# Antibody Fv substitutions against a Persicobacter HPt domain-containing protein

The target was an HPt domain-containing protein from Persicobacter: MSKLTDLTYLKSVCDGDSSFMTEMIETFLQGTPEIIDQLKVACKNQNWAEVGAVAHKVKPSITFMGIESMKDLILDIEHSGKDARNVEKLLGKIEEFENGCEMAYQELRETIAEINA

The starting Fv, with heavy and light chains each numbered sequentially: VH: EVQLQESGPSLVKPSQTLSLTCSVTGDKHPFSLNSWIRKFPGNKLEYMGYIDFLGNTYYHPSLKSRISITRDTSKNQYYLQLNSVTTEDTATYYCARGLLTYWGQGTSVTVSS VL: DIVLTQSPATLSVTPGDSVSLSCRASQSIEHYLHWYQQKSHESPRLLIKYTSSLESGIPSRFSGSGSGTDFTLSINSVETEDFGMYFCQQSYNNPRTFGGGTKLEIK

The predicted pose of the binder on its target:
């Protein structure tokens, strides 16, 4: 049983509209890999401000998907970028965030399959 | 009933910017996606990109350097801007909402001198 | 990009015939395959979402099946209103892509 995502909030926002819930999940699945790639590119180019800005942009999606295990990590990535602090570890944190999201993707795809079964 | 209507010029000169508006009425789901799709002569469809409920955008890689999708949520309007157009951008342009559930009527745009 | 290949390009039938339209993906897209109909001078209309889920208001003579890379839209007893273009579309990965279409026309 999944423990990475808590969809209670998303369900309440969607107000029982399963088509809309599917749309929000699909948006996360499709968009988040692009955002993570932007984080990695910005980090490798030592563009710390961009790392912070991109991390800030993805945070609401983590909240909507209820991925509590990744919430502190994305906040840490955001502040590390904005403050240019602890940047030598930043790529590793981004990769840890990527791995956590990839596990969440599998769980969310199962949820979409269940909604549409 | 969700209804979408595209508006904008039907003729644009090469190198100019194409600007289109999608007006949405009857929307029950303020958190829905708005997408832009175009249909080329010969019936080829291309998904151009979207703007989500947070304002985050996705753009097709081939268009990324010259496309912009924006919105005005107070007017429930969504905008496509495509810079530096060529005759290869001649197409019918559609806006769509949700999982491409609701489509506008489409607007035909010709890029020609 | 995930390429969707639709076949046949044109299908000529008589009203009352039953037909199947094929969509093949260049890689697995699991069940993230959707079908649209576009009649002359109209916008595309969603028929089937997620391989087999019939959209509200679509006649039950339409059905979808498949998984992974091979998908089929079936029309049981074609009616005159069914002639037009049919497109498949995948939402598994960005960029979202469409198939090249199948034209269903009267024989």
């Amino acid at each position: 049983m999944s423990k990475l995502t808590d969809l209670t909030y998303l369900k309440s926002v969607c107000d029982g509209d399963s088509s809309f819930m599917t749309e929000m999940i699909e948006t996360f699945l499709q968009g988040t890999p692009e955002i993570i790639d932007q984080l990695k590119v910005a980090c490798k180019n030592q563009n710390w401000a961009e790392v912070g800005a991109v991390a800030h942009k993805v945070k609401p999606s983590i909240t909507f998907m209820g991925i509590e295990s990744m919430k502190d990590l994305i906040l840490d990535i955001e502040h590390s970028g904005k403050d240019a602090r602890n940047v030598e570890k930043l790529l590793g944190k981004i990769e840890e965030f990527e791995n956590g999201c990839e596990m969440a993707y599998q769980e969310l795809r199962e949820t979409i399959a269940e909604i549409n079964a | 009933e969700v209804q979408l209507q595209e508006s904008g010029p039907s003729l644009v000169k090469p190198s100019q910017t194409l600007s289109l508006t999608c007006s949405v009425t009857g929307d029950k789901h303020p958190f829905s996606l708005n997408s832009w799709i175009r249909k080329f002569p010969g019936n080829k469809l291309e998904y151009m990109g979207y703007i989500d409920f947070l304002g985050n955008t996705y753009y097709h890689p081939s268009l990324k350097s010259r496309i912009s999708i924006t919105r005005d949520t107070s007017k429930n309007q969504y905008y496509l801007q495509l810079n530096s157009v060529t005759t290869e951008d001649t197409a019918t342009y559609y806006c769509a909402r949700g999982l491409l559930t609701y489509w506008g009527q489409g607007t035909s745009v010709t890029v020609s001198s | 990009d995930i390429v969707l290949t639709q076949s046949p390009a044109t299908l000529s039938v008589t009203p009352g015939d039953s037909v199947s339209l094929s969509c093949r993906a260049s890689q697995s897209i699991e069940h993230y395959l959707h079908w649209y109909q576009q009649k002359s001078h109209e916008s595309p209309r969603l028929l089937i979402k997620y391989t087999s889920s019939l959209e509200s208001g679509i006649p039950s003579r339409f059905s979808g099946s498949g998984s992974g890379t091979d998908f089929t839209l079936s029309i049981n007893s074609v009616e005159t209103e069914d002639f037009g273009m049919y497109f498949c579309q995948q939402s598994y990965n960005n960029p979202r892509t469409f198939g090249g279409g199948t034209k269903l026309e009267i024989k």

Every structure and every effect on binding described here was computed, and none was measured.

## 1. Heavy F53N

The first mutant, heavy F53N in CDR-H2, scored below the starting Fv in predicted binding. It exchanged an aromatic ring for a small polar amide. The model could not place either antibody reliably on the target, so contacts could not explain the difference. The starting Fv remained the template, the best design so far and the basis for the next mutant.

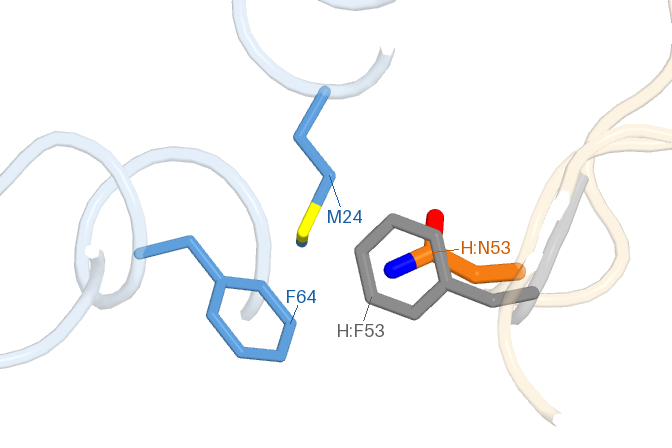
Heavy F53N is shown with target Met24 and Phe64, with the old side chain in gray, the new one in orange and target residues in blue. Dashes in these pictures mark polar contacts in a single prediction; the discussion ignores those that don't recur across predictions.

## 2. Heavy L33P

Heavy L33P, in CDR-H1, was predicted to impair binding. Proline restricts the backbone and lacks the amide hydrogen that other residues can donate to a hydrogen bond. The binding geometry was uncertain both before and after the substitution, so neither property could be tied to the result. Heavy Leu33 stayed.

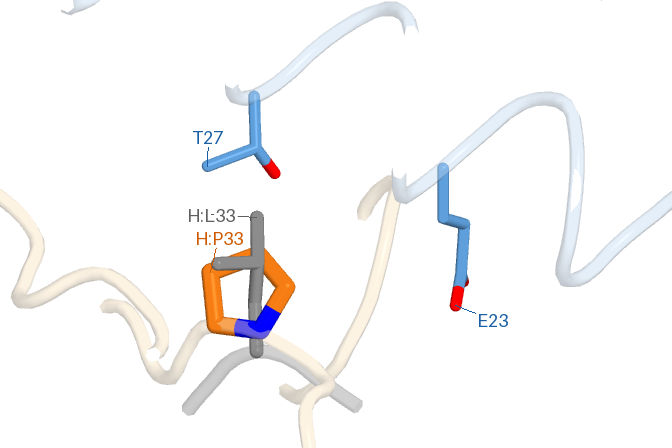
Heavy L33P is shown with target Glu23 and Thr27.

## 3. Heavy N56F

With heavy N56F, in CDR-H2, the Fv was far more likely to bind, by the model. The template with heavy Asn56 had no dependable placement, whereas the mutant settled with Phe56 against target Ile35, Lys57 and Val58.

Isoleucine, valine and the aliphatic stretch of a lysine offer a largely nonpolar surface, which suits a phenyl ring better than a short amide. Covering that surface plausibly gave the antibody an anchor. This mutant became the template.

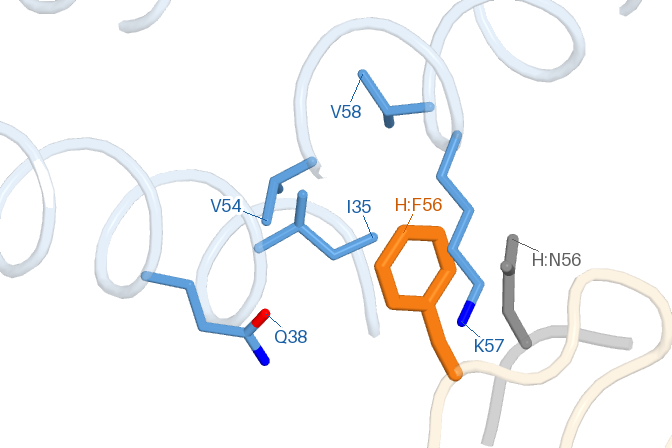
Heavy N56F is shown with target Ile35, Gln38, Val54, Lys57 and Val58.

## 4. Light Y32F

Light Y32F, in CDR-L1, brought a predicted gain in affinity. Light Tyr32 had rested against target Glu26 and Ile112, and Phe32 kept both while also reaching target Leu29 and Arg109. Nearby, light His31 came into contact with target Ala113, and light Ser91 formed a hydrogen bond to target Glu26.

The tyrosine hydroxyl had shown no hydrogen bond to the target. Removing it may have let the ring sit more closely among nonpolar groups without the cost of burying a polar atom. The substitution was carried forward, so the template now held heavy N56F + light Y32F.

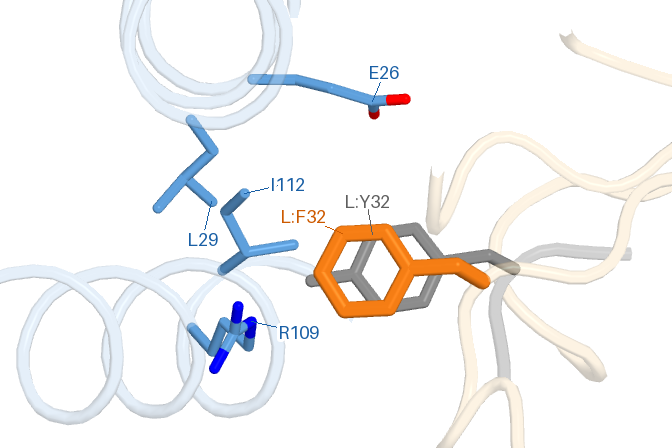
Light Y32F is shown with target Glu26, Leu29, Arg109 and Ile112.

## 5. Heavy L33P

On this template, heavy L33P left predicted binding about the same. Heavy Leu33 had made a backbone hydrogen bond to target Glu23 and lain against target Thr27, while Pro33 only grazed the two. In CDR-H2, the backbone hydrogen bond to target Lys57 passed from heavy Gly55 to heavy Leu54.

The thinner contacts did not explain the neutral result. Since the same substitution had been a predicted loss in the starting Fv, its effect evidently depended on the background. It was not adopted.

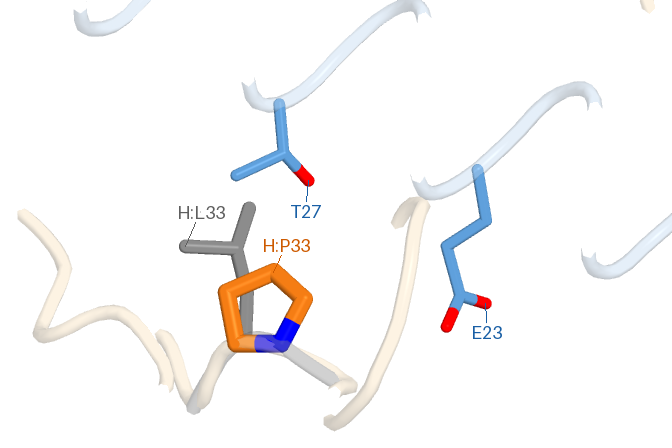
Heavy L33P is shown in the updated template with target Glu23 and Thr27.

## 6. Heavy F31L

Heavy F31L, in CDR-H1, was expected to make little difference to affinity. Heavy Phe31 had leaned on target Phe20, and Leu31 did likewise. This suggested that the contact depended on a hydrophobic side chain and did not require two aromatic rings. The template kept heavy Phe31.

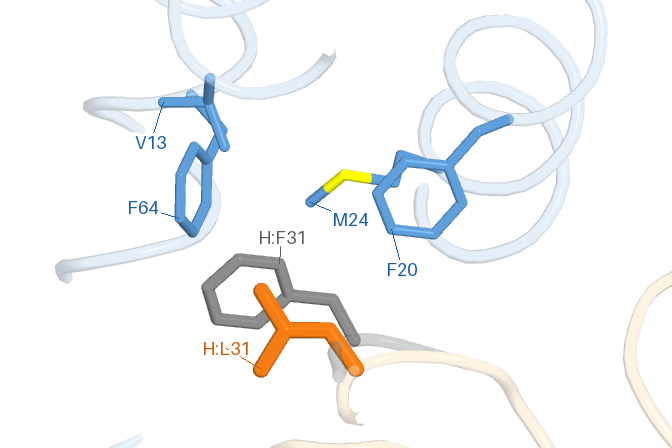
Heavy F31L is shown with target Val13, Phe20, Met24 and Phe64.

## 7. Light R96Y

The light R96Y mutant, altered in CDR-L3, scored level with the template in predicted binding. Light Arg96 had been at the fringe of target Glu26 and Gln30, whereas Tyr96 hydrogen-bonded to both and lay against Gln30. Heavy Tyr50 also met target Gln30, and light Asn94 gained hydrogen bonds to target Gln30 and Glu34. Light Ser91 lost its backbone hydrogen bond to target Gln30.

The richer network brought no net advantage, perhaps because polar groups must give up bonds to water before bonding to each other. Light Arg96 was retained.

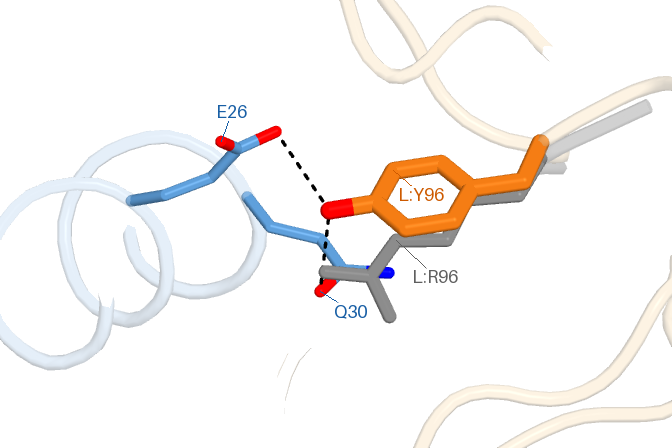
Light R96Y is shown with target Glu26 and Gln30.

## 8. Heavy G98I

Placing isoleucine in CDR-H3 with heavy G98I was expected to reduce affinity. Heavy Gly98 had only brushed target Glu23. Ile98 made a backbone hydrogen bond to it and pressed against target Ser19. Heavy Ser32, Leu33 and Leu99 gained contact with target Phe20, Glu23 and Ser19, respectively, but heavy Leu99 and light Phe32 both lost contact with target Glu26.

A bulky, branched residue in place of glycine may have shifted this short loop and loosened the fit around target Glu26. The template was unchanged.

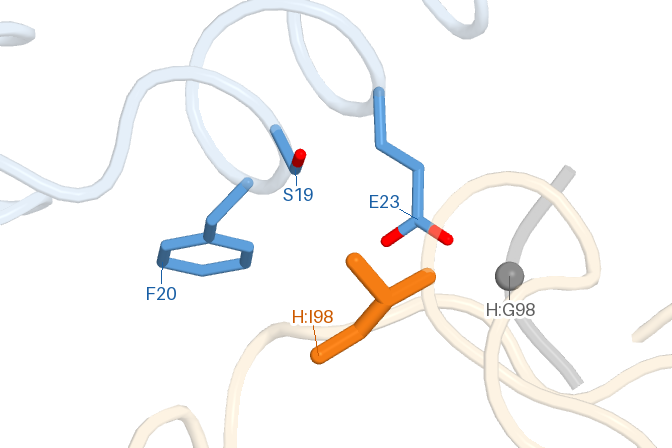
Heavy G98I is shown with target Ser19, Phe20 and Glu23.

## 9. Heavy L99I

Heavy L99I, at the next position of CDR-H3, was a predicted loss. Heavy Leu99 had spanned target Glu23 and Glu26, but Ile99 reached only Glu23. Light Phe32 also drew away from target Arg109, and light Asn94 lost its hydrogen bond to the backbone of target Gln30.

The two side chains are isomers, with isoleucine branching closer to the backbone. Shape therefore seemed to matter here beyond hydrophobicity, and heavy Leu99 was kept.

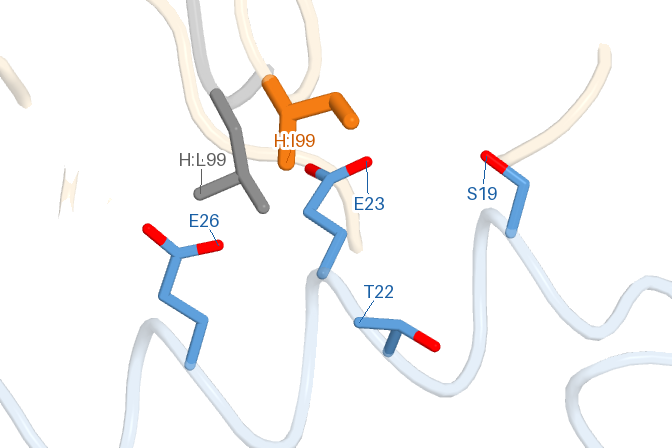
Heavy L99I is shown with target Ser19, Thr22, Glu23 and Glu26.

## 10. Heavy F31I

Predicted affinity held steady with heavy F31I. Ile31 preserved the contact that heavy Phe31 had made with target Phe20 and added one with target Met24. Phenylalanine, leucine and isoleucine had now served about equally, which pointed to a hydrophobic site tolerant of different shapes. The substitution was not carried forward.

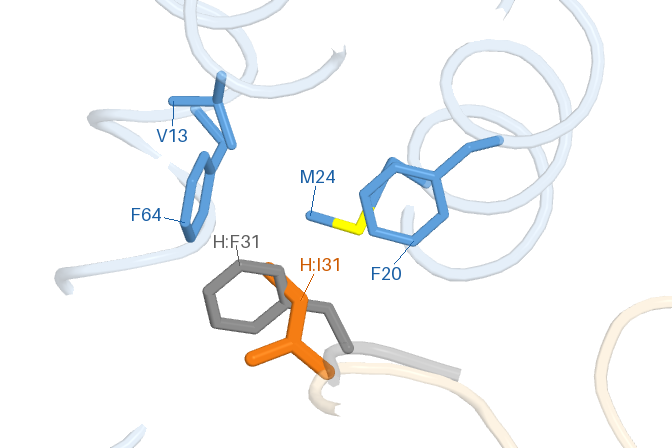
Heavy F31I is shown with target Val13, Phe20, Met24 and Phe64.

## 11. Heavy S32K

The model rated heavy S32K, in CDR-H1, less likely to bind than the template. Heavy Ser32 had hydrogen-bonded to target Glu23. Lys32 instead lay along target Phe20 and Glu23 and formed a salt bridge with target Asp17. Heavy Leu33, Asp52 and Leu54 picked up contacts with target Glu23, Thr27 and Ser61, respectively.

Against that, heavy His29 lost its hydrogen bond to target Asp17, light Lys49 lost its bond to target Ser19, and heavy Leu99 parted from target Glu26. The lysine appeared to take over a loop aspartate that already had a partner, while disturbing contacts on both chains. Heavy Ser32 remained.

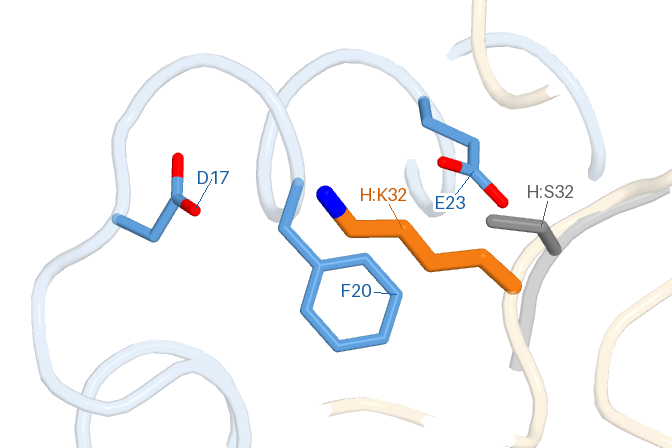
Heavy S32K is shown with target Asp17, Phe20 and Glu23.

## 12. Light S91K

Light S91K, in CDR-L3, was predicted to impair binding. Light Ser91 had hydrogen-bonded to target Glu26 and, through its backbone, to target Gln30. Lys91 kept only the backbone bond, and heavy Leu33 lost contact with target Thr27.

A lysine beside a glutamate might look attractive, but no salt bridge formed. Its side chain was probably too long for a spacing that suited the serine hydroxyl. The mutant was set aside.

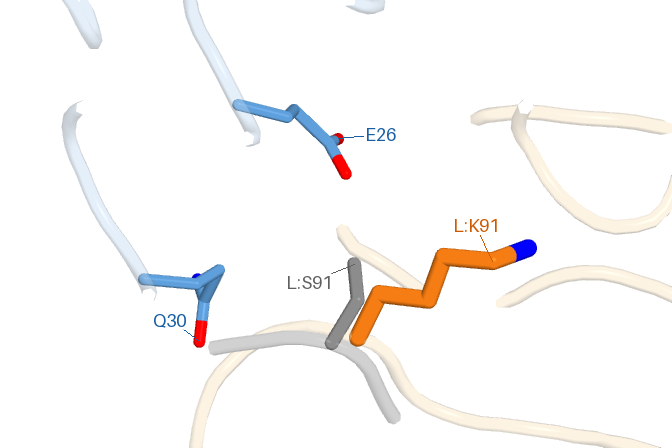
Light S91K is shown with target Glu26 and Gln30.

## 13. Light S53I

A predicted loss followed light S53I, in CDR-L2. Light Ser53 had been only marginally in touch with target Asn116, and Ile53 made fuller contact with it. That did not account for the outcome, although a polar amide near the end of the target chain may offer little reward to a hydrophobic side chain. The template kept light Ser53.

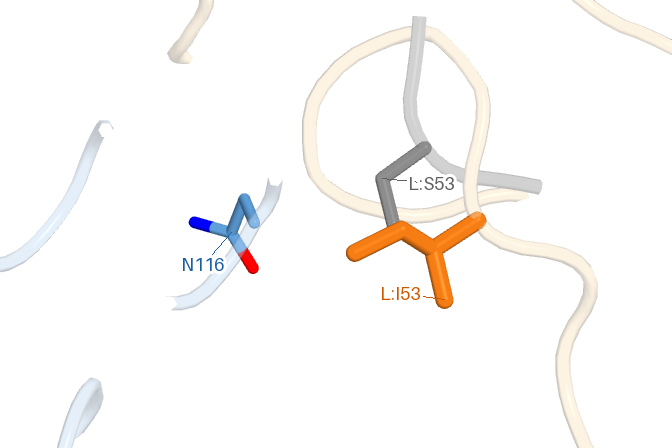
Light S53I is shown with target Asn116.

## 14. Light E30D

Light E30D, in CDR-L1, had no appreciable effect on predicted binding. Light Glu30 and Asp30 each skimmed target Arg109 without forming a salt bridge. Shortening the side chain while keeping its charge apparently mattered little at such a peripheral position, and the template stayed as it was.

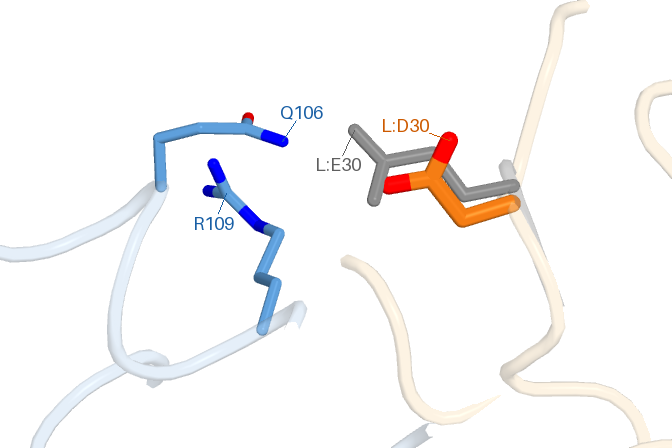
Light E30D is shown with target Gln106 and Arg109.

## 15. Heavy Y58R

Heavy Y58R, in CDR-H2, was expected to reduce affinity sharply. Heavy Tyr58 had rested on target Glu34. Arg58 contacted target Gly31 and Glu34, with a hydrogen bond to the backbone of the former and a salt bridge to the latter. Light Arg96 gained a hydrogen bond to target Gln30, while heavy Leu99 lost contact with target Glu26.

These changes did not readily explain so large a drop. The tyrosine ring may have supported CDR-H2 near the heavy Phe56 anchor in a way that a flexible, charged side chain could not. Heavy Tyr58 was retained.

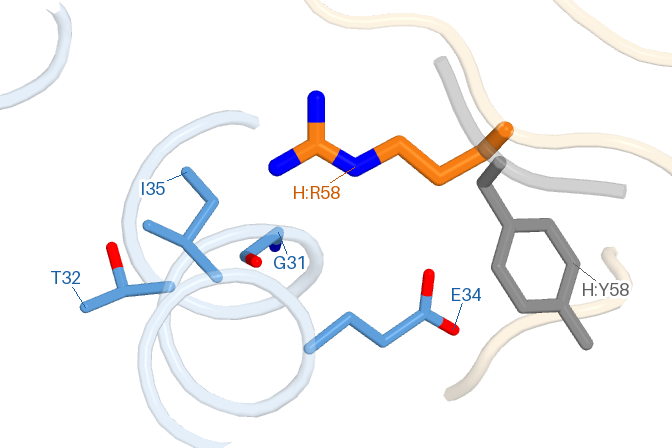
Heavy Y58R is shown with target Gly31, Thr32, Glu34 and Ile35.

## 16. Light Y50L

With light Y50L, in CDR-L2, the Fv scored below the template in predicted binding. Light Tyr50 had touched target Thr22, Ile112 and Asn116 while hydrogen-bonding to target Glu26. Leu50 held on to Ile112 and Asn116 but lost both Thr22 and the hydrogen bond.

Leucine has neither the reach nor the hydroxyl of tyrosine, and probably could not bridge these two parts of the target. The substitution was not kept.

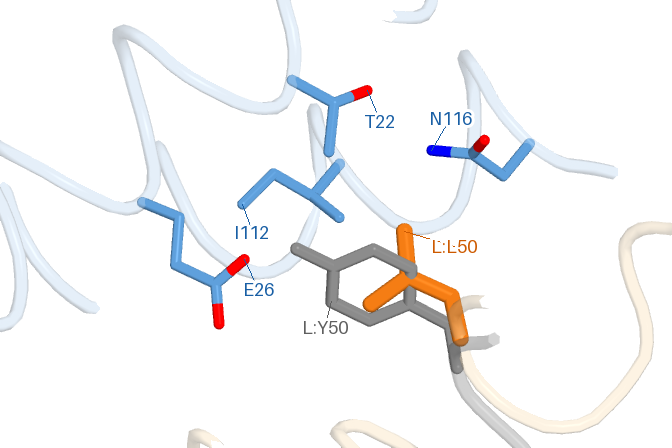
Light Y50L is shown with target Thr22, Glu26, Ile112 and Asn116.

## 17. Heavy L99Y

Heavy L99Y made binding less likely, by the model. Tyr99 kept the contacts of heavy Leu99 with target Glu23 and Glu26 and added a hydrogen bond to Glu26. Light Asn94 also gained a backbone hydrogen bond to target Gln30.

The contacts alone gave no reason for a decline. Taken with the isoleucine result, it suggested a space fitted to the size and shape of leucine, which stayed in the template.

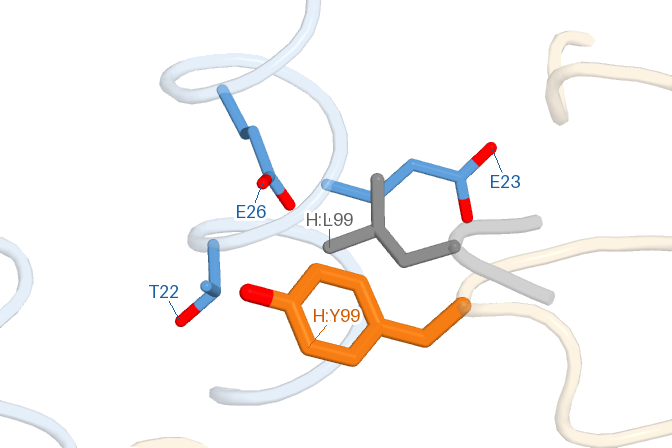
Heavy L99Y is shown with target Thr22, Glu23 and Glu26.

## 18. Light Y50W

Light Y50W was expected to reduce affinity. Like light Tyr50, Trp50 hydrogen-bonded to target Glu26 and touched target Thr22 and Asn116, but it traded target Ile112 for Ser19. Light Arg96 gained a hydrogen bond to target Gln30. Meanwhile, heavy Leu99 lost target Glu26, light Phe32 lost target Arg109, and light Asn94 lost its bond to the target Gln30 backbone.

Leucine had kept Ile112 without the Glu26 bond, and tryptophan did the reverse. Tyrosine was probably favored because it managed both, and it was retained.

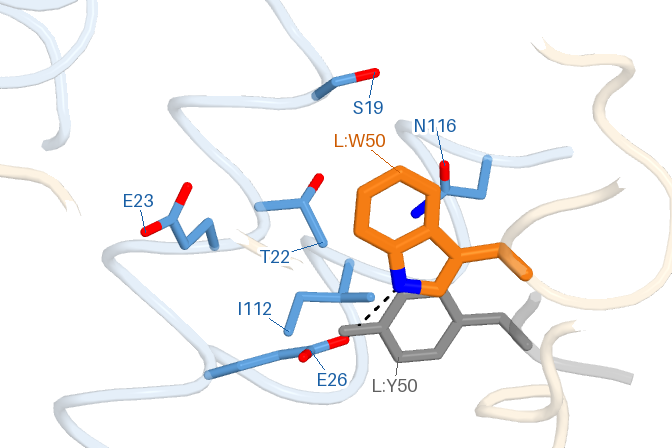
Light Y50W is shown with target Ser19, Thr22, Glu23, Glu26, Ile112 and Asn116.

## The best design and what the predictions favored

The best design was heavy N56F + light Y32F, which scored far above the starting Fv in predicted binding and had a confidently modelled interface.

Its sequence was: VH: EVQLQESGPSLVKPSQTLSLTCSVTGDKHPFSLNSWIRKFPGNKLEYMGYIDFLGFTYYHPSLKSRISITRDTSKNQYYLQLNSVTTEDTATYYCARGLLTYWGQGTSVTVSS VL: DIVLTQSPATLSVTPGDSVSLSCRASQSIEHFLHWYQQKSHESPRLLIKYTSSLESGIPSRFSGSGSGTDFTLSINSVETEDFGMYFCQQSYNNPRTFGGGTKLEIK

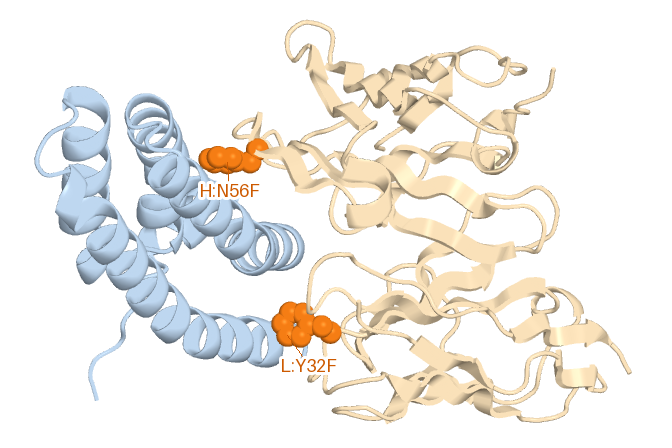
The final complex is shown with the target in pale blue, the Fv in pale orange and the side chains that differ from the start as orange spheres.

The predictions favored phenyl rings at two largely nonpolar sites on the target's helices. Heavy Phe56, the source of the largest predicted gain, finally lay against target Ile35, Val54, Lys57 and Val58. Light Phe32 sat among target Glu26, Leu29, Arg109 and Ile112, where it did better without a hydroxyl. Heavy Phe53 covered target Met24 and Phe64, although its only replacement was tried before the binding geometry was clear. Heavy position 31, facing target Phe20, accepted each hydrophobic residue tried.

Around target Glu23 and Glu26, the model favored a precise fit: small hydroxyl side chains at heavy Ser32 and light Ser91, glycine at heavy 98, leucine at heavy 99, and light Tyr50 linking Glu26 to Ile112. It also strongly preferred heavy Tyr58 to arginine against target Glu34.

The predictions argued against placing long cationic side chains at heavy 32, heavy 58 or light 91 simply because target carboxylates lay nearby. They also disfavored added bulk in CDR-H3, isoleucine at light 53, and either leucine or tryptophan at light 50. New hydrogen bonds and salt bridges did not by themselves bring a predicted gain, and many of the mutants that scored lower had given up an existing contact with target Glu26.